# Design review: a minibinder for the Apea-like HEPN domain-containing protein

The target was the Apea-like HEPN domain-containing protein.

Target sequence: MTFLNEIYGTYRQVARFLTEMDATKGETHQLNSGRMSELNDYAYFILLFGQLEDFVNRKYEETIGQWDDPFEVTAFAHRVNLLYDQESEVTESILFYYDIRCDIAHGYAASGRLHKGIQISDVYEDIRVIVSGHA

Starting binder sequence: MSFFDQVREVLREALALLERAHFDDEKTRRWNRFYMIKIRAFLAAGERATLHEVKNVYFLAKEFAEDRLDPRRYPVAGELARLVERLKRLLDAQ

The predicted pose of the binder on its target:
Amino acid sequence: MTFLNEIYGTYRQVARFLTEMDATKGETHQLNSGRMSELNDYAYFILLFGQLEDFVNRKYEETIGQWDDPFEVTAFAHRVNLLYDQESEVTESILFYYDIRCDIAHGYAASGRLHKGIQISDVYEDIRVIVSGHA
Amino acid sequence: MSFFDQVREVLREALALLERAHFDDEKTRRWNRFYMIKIRAFLAAGERATLHEVKNVYFLAKEFAEDRLDPRRYPVAGELARLVERLKRLLDAQ
Repeated sequence: MTFLNEIYGTYRQVARFLTEMDATKGETHQLNSGRMSELNDYAYFILLFGQLEDFVNRKYEETIGQWDDPFEVTAFAHRVNLLYDQESEVTESILFYYDIRCDIAHGYAASGRLHKGIQISDVYEDIRVIVSGHA
Repeated sequence: MSFFDQVREVLREALALLERAHFDDEKTRRWNRFYMIKIRAFLAAGERATLHEVKNVYFLAKEFAEDRLDPRRYPVAGELARLVERLKRLLDAQ
């Protein structure tokens, strides 16, 4: 929780700085600031999802993973489905964000701009609720 | 009608559309379910809904309609795009 809040707090400061820079520059910088904001969002999405991924993996190891065959590899999506109800809103949200993370990691060029409709404040809030156990 | 009442009307239409939609691939079905979760959460907030939340739902719906759905495969893309345009007009009037 504390590191999650630190990541998000830092995101807000950087995002505000980029907005202020856009407001003081002019038309030409406007294109560059839009690109910078988009890439900034991708970077912080990865950091925030990393906290969710870490939480899921630790929860899995504390509960289900104790009984795993040490020679089997369990995919992240399978761990989520075992920890939560397969059709729950928690499962759908985690796997939705996981799909985005995989798209970013596997091919920025192939994926295009998958993230522009998603607000980092909402990603943070969803993760915060899930890791706090209020989901 | 208030701004938020008009937004809720559009989002109820969007939800009904998306609930009936059928998609051939799991990734598109997951995007659809995620959007429906966000629409339902907005509608459930009632009077607590904020302008920030309207913008979030608008941007998600816009991305789904314009970037995720192939209008040649999924006629729902055009219907959703028209609802997205209604949301845009409401937001622009603010």

All structures and binding effects described here were computed, and would need experiments to confirm them.

## 1. R68I

The predicted affinity conferred by R68I roughly equalled that of the starting baseline. On binder helix 3, R68 only grazed target L114, and the isoleucine only grazed target H115. Trading a charge for a hydrophobic group seemed to matter little at this edge of the interface, and the replacement was not kept.

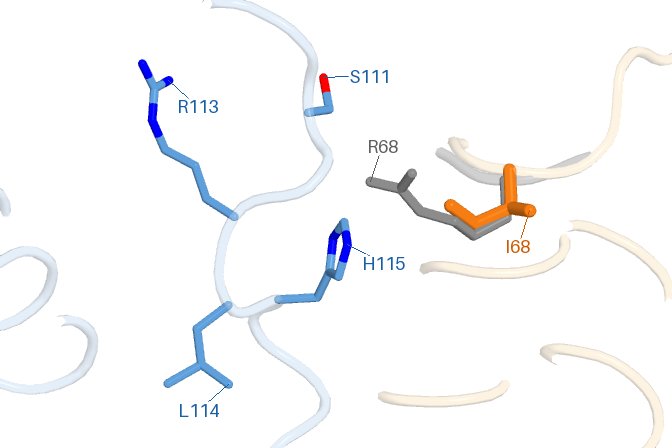
R68I near target S111, R113, L114 and H115, with the old side chain in gray, the new one in orange and target residues in blue. Here and below, any dashes link polar atoms that lie close in one sampled model; the discussion ignores those that don't recur across predictions.

## 2. R73E

According to the model, R73E likely had no appreciable effect on binding. Neither side chain at this binder loop position made a lasting contact with the target, consistent with a charge reversal outside the interface. The baseline was unchanged.

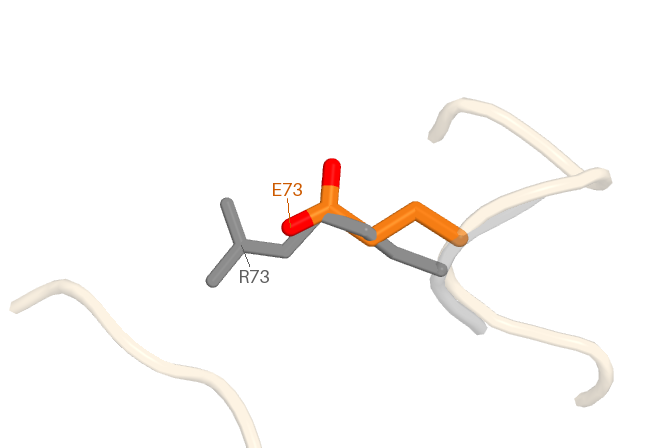
R73E, with no target residue close enough to be drawn.

## 3. M36Q

Predicted affinity for the M36Q variant went up. Neither methionine nor glutamine at this helix 2 position engaged the target steadily, and elsewhere binder L60 stopped resting against target I118. The contacts did not explain the gain, although a polar amide may have suited the binder's own surface better. M36Q entered the baseline.

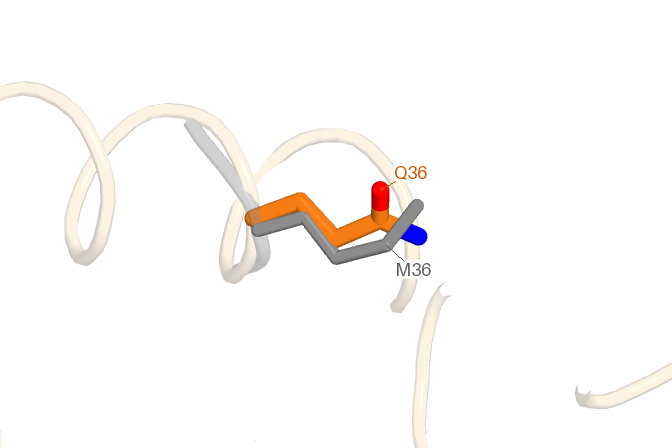
M36Q, with no target residue within drawing distance.

## 4. A61S and R73E

The computed affinity conferred by A61S with R73E exceeded that of the baseline. Neither position 61 on helix 3 nor loop position 73 held a target contact before or after, but binder N56 gained packing against target D122. The earlier neutral result for R73E hinted at a role for the small polar serine, but A61S was never tested alone. Both replacements were carried forward.

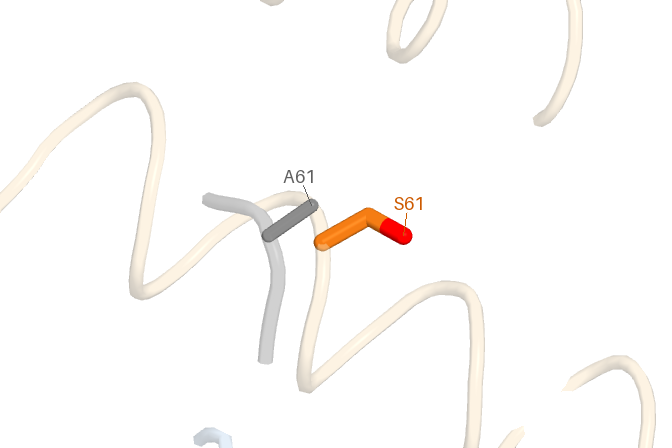
A61S, with no target residue near enough to show.

## 5. R30L and I37K

The model indicated that R30L with I37K, both on helix 2, likely diminished binding greatly. Binder R30 had formed salt bridges with target E92 and D99 while lying against L95 and F96, and binder I37 had rested on target E89 and E92. The variant could not be placed reliably on the target. Leucine's inability to form salt bridges was a plausible cause, though the lysine may have contributed. Neither replacement was kept.

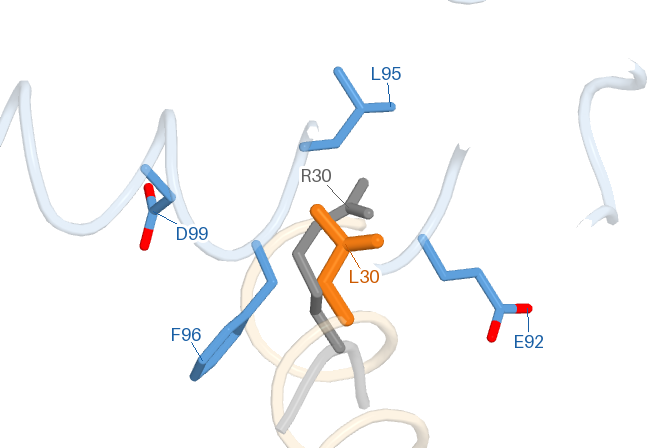
R30L beside target E92, L95, F96 and D99.

## 6. W31F and E63R

Predicted affinity for the design with W31F and E63R went down sharply. On helix 2, W31 had touched target F96 and I118, whereas the smaller phenylalanine reached only F96. On helix 3, E63 had lain against target H115 and G117, whereas arginine met K116 and G117. Reduced hydrophobic contact or a positive charge beside the target's lysine could each have been costly. The baseline stood.

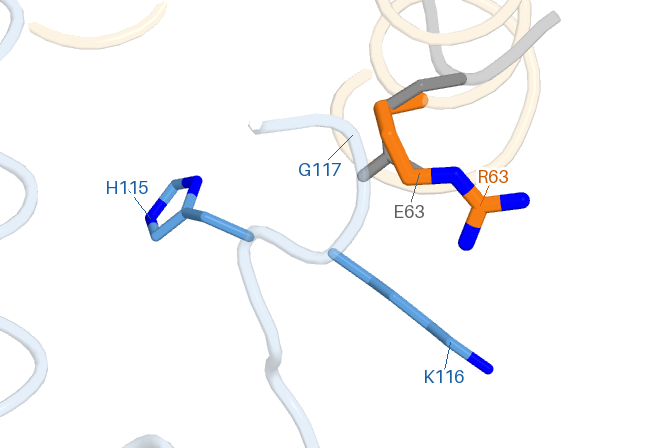
E63R beside target H115, K116 and G117.

## 7. F34K and E63R

The modelled affinity conferred by F34K with E63R trailed far behind that of the baseline. The F34 ring on helix 2 had nestled against target S93, F96 and Y97, and the variant had no dependable bound arrangement. Lysine was probably a poor match for that aromatic patch, but its effect could not be separated from the charge reversal at binder position 63. Both replacements were dropped.

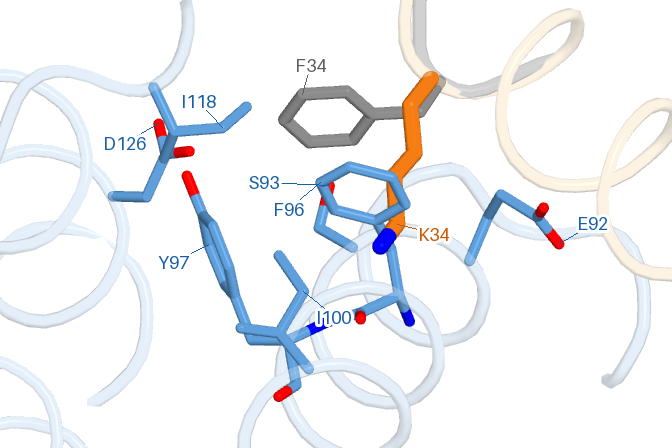
F34K laid onto the earlier design's pose, near target residues including S93, F96 and Y97.

## 8. L60G

By the model's estimate, L60G likely weakened binding severely. L60 on helix 3 had only brushed target G117 and I118, yet with glycine there the binder's placement became uncertain. Such light contact did not explain the loss. Glycine lacks a side chain and favors helices poorly, so it may have destabilized the binder itself. Leucine was retained.

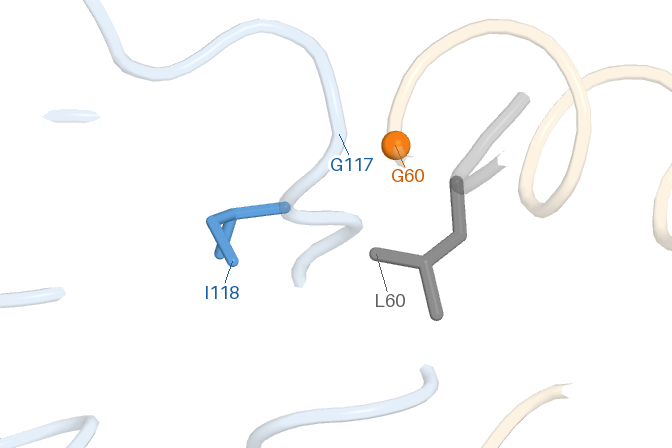
L60G beside target G117 and I118.

## 9. I37H and N56Q

Predicted affinity for the design with I37H and N56Q fell steeply. Histidine at position 37 still lay against target E89 and E92. On helix 3, N56 had touched target Q119 and D122 and hydrogen-bonded to D122, while glutamine kept only the packing against D122. Binder H52 also lost its hydrogen bond to target S121. The longer amide may have fitted poorly, although the histidine could have shared the blame. Neither replacement was adopted.

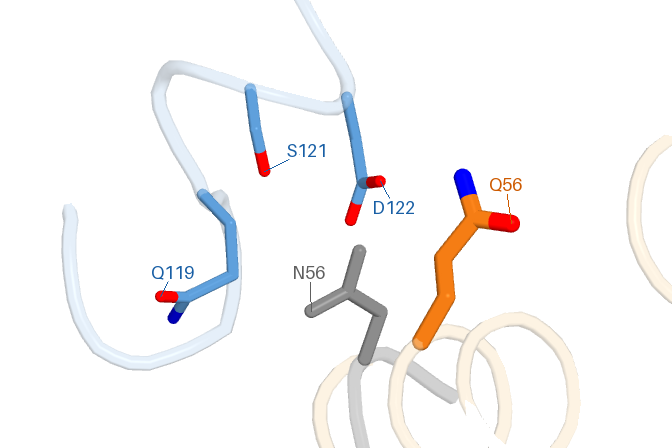
N56Q beside target Q119, S121 and D122.

## 10. R30Y

The expected affinity conferred by R30Y trailed that of the baseline by a wide margin. No trustworthy complex emerged for the variant. Tyrosine could in principle cover target L95 and F96, but it offered no positive charge for E92 and D99. Like the design containing R30L, this suggested that hydrophobic contact alone was insufficient here. R30 stayed.

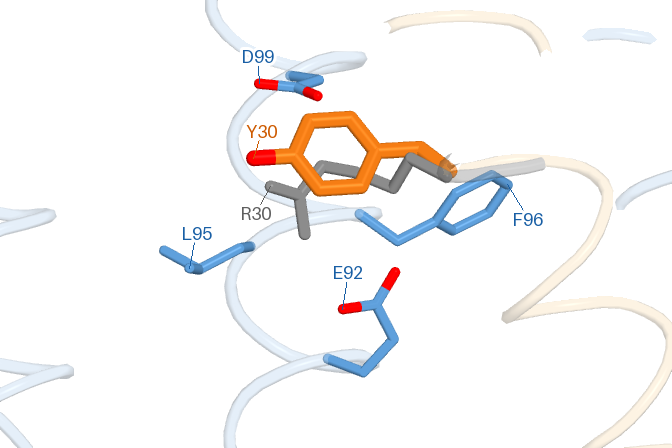
R30Y laid onto the earlier design's pose, with target E92, L95, F96 and D99.

## 11. I37R and E63Y

From what the model said, I37R with E63Y likely left binding about the same. Where I37 had only packed, arginine formed salt bridges with target E89 and E92 and hydrogen bonds to S93 and the E89 backbone. Tyrosine at position 63 left target H115 and G117 to lie against F96 and I100 and hydrogen-bond to D103.

The binder also shifted. Its W31 gained packing and a hydrogen bond with target D99, and its H52 bonded to target Q119. However, its K27 lost a salt bridge to target D103, and its R30 came away from target F96. Gains and losses apparently cancelled, and the baseline was retained.

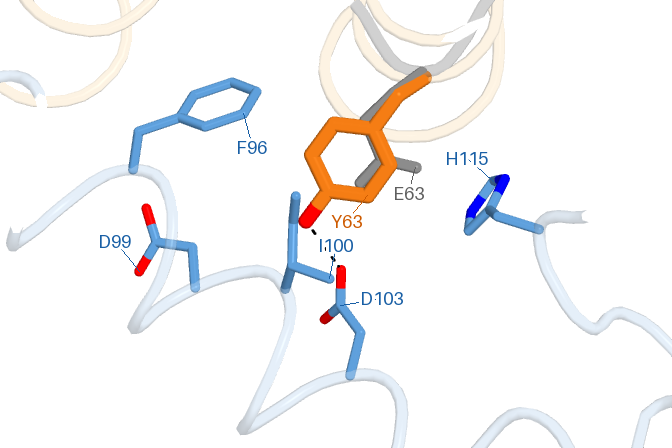
E63Y with the old binder laid onto the new pose, near target F96, D99, I100, D103 and H115.

## 12. I37V and K38P

Predicted affinity for the design with I37V and K38P dropped heavily. Binder K38 had formed a salt bridge with target D126, and the variant found no convincing position on the target. Proline removed that charge and may have distorted helix 2, while valine offered less surface for target E89 and E92. Their effects were not separated, and both were discarded.

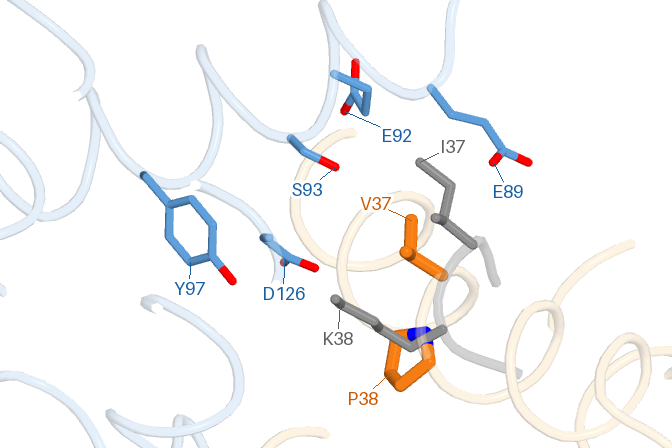
I37V and K38P laid onto the earlier design's pose, near target E89, E92, S93, Y97 and D126.

## 13. N56R and E63R

The computed affinity conferred by N56R with E63R fell far short of the baseline's. The original helix 3 residues had contacted the target's H115, G117, Q119 and D122, but the new complex was too uncertain to interpret. The long, positive side chains may have crowded this stretch or disrupted the hydrogen bond to target D122. The baseline did not change.

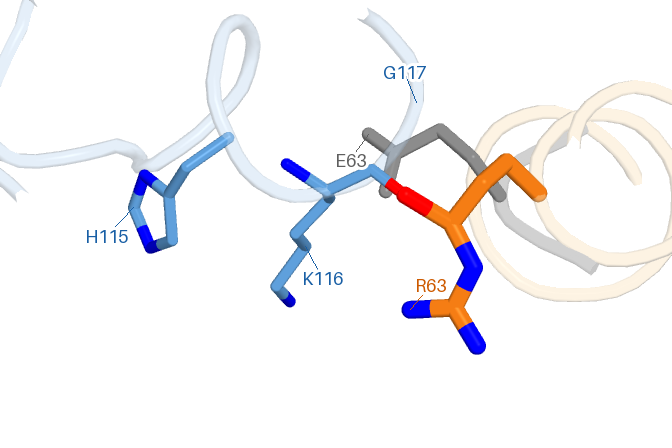
E63R with target H115, K116 and G117.

## 14. F34V and R68N

The model suggested that F34V with R68N likely reduced binding drastically. In the baseline, F34 covered target S93, F96 and Y97, and R68 by then hydrogen-bonded to target H115. The variant gave no reliable binding geometry. Valine may have been too small for the aromatic patch, or asparagine too short to reach the histidine. Neither was carried forward.

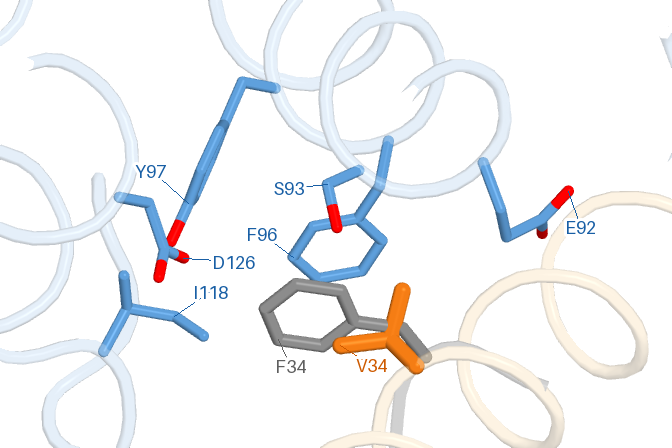
F34V laid onto the earlier design's pose, near target residues including S93, F96 and Y97.

## 15. E53Q and F59E

Predicted affinity for the design with E53Q and F59E, both on helix 3, rose. Position 53 had no persistent target contact in either form. F59 had rested on target G117, whereas glutamate only skimmed G117 and Q119, and binder H52 lost its hydrogen bond to target S121. These contacts did not account for the improvement. Moving a negative charge toward target K116 might have helped, but no salt bridge appeared and neither replacement was tested alone. Both joined the baseline.

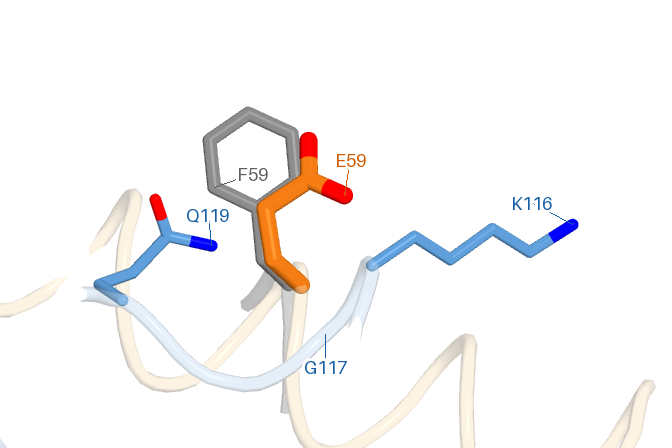
F59E beside target K116, G117 and Q119.

## 16. E63R

The predicted affinity conferred by E63R alone lagged far behind that of the baseline. Glutamate had lain against target G117 and hydrogen-bonded to its backbone, while arginine bonded to the backbone of target R113 instead. Losing the G117 contact and bringing a positive charge to a basic loop probably outweighed the new bond. E63R could therefore also have contributed to the losses in designs 6, 7 and 13. It was not kept.

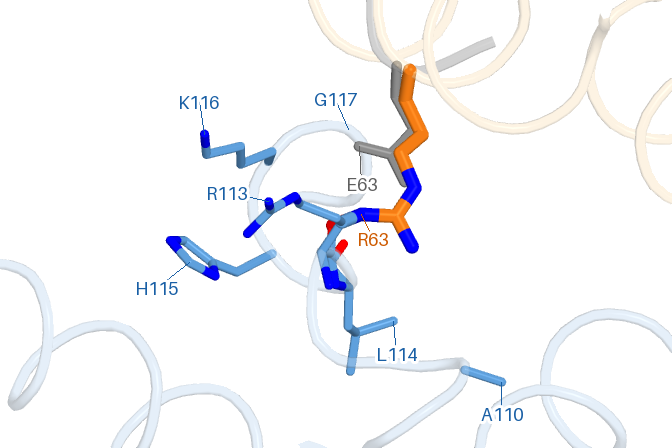
E63R near target residues including R113, H115, K116 and G117.

## The best design

The best design was design 15, which carried M36Q, E53Q, F59E, A61S and R73E. It was predicted to bind far better than the starting binder, and its interface was modelled with confidence.

Final binder sequence: MSFFDQVREVLREALALLERAHFDDEKTRRWNRFYQIKIRAFLAAGERATLHQVKNVYELSKEFAEDRLDPREYPVAGELARLVERLKRLLDAQ

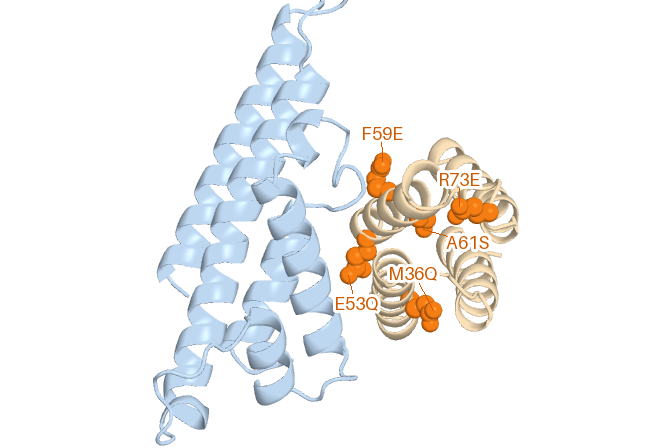
The final complex, with the target in pale blue, the binder in pale orange and side chains that differ from the start as orange spheres.

## What this target wants from a binder

The predictions favored a helix 2 that matched the target's aromatic patch and the acidic residues around it. Binder W31 and F34 supplied aromatic rings against target F96, with F34 also covering target S93 and Y97, and binder I37 added aliphatic packing against target E89 and E92. Binder K27, R33 and K38 supplied positive charges for target D103, E92 and D126, respectively, although K27 and R33 were never varied. The clearest case on this helix was for arginine at position 30, which combined packing with salt bridges to target E92 and D99.

On helix 3, the predictions favored the short amide of N56 facing target D122, leucine at position 60, and glutamate at position 63 against the target's G117 backbone. Arginine at 37 with tyrosine at 63 was a tolerated alternative with no clear advantage.

Every predicted gain came from designs that placed polar or acidic residues at or beyond the edge of the interface. The clearest replacements to avoid were R30Y, L60G and E63R. On the weaker evidence of paired replacements, the predictions also argued against shrinking W31, removing the F34 ring, lengthening N56 or putting proline into helix 2.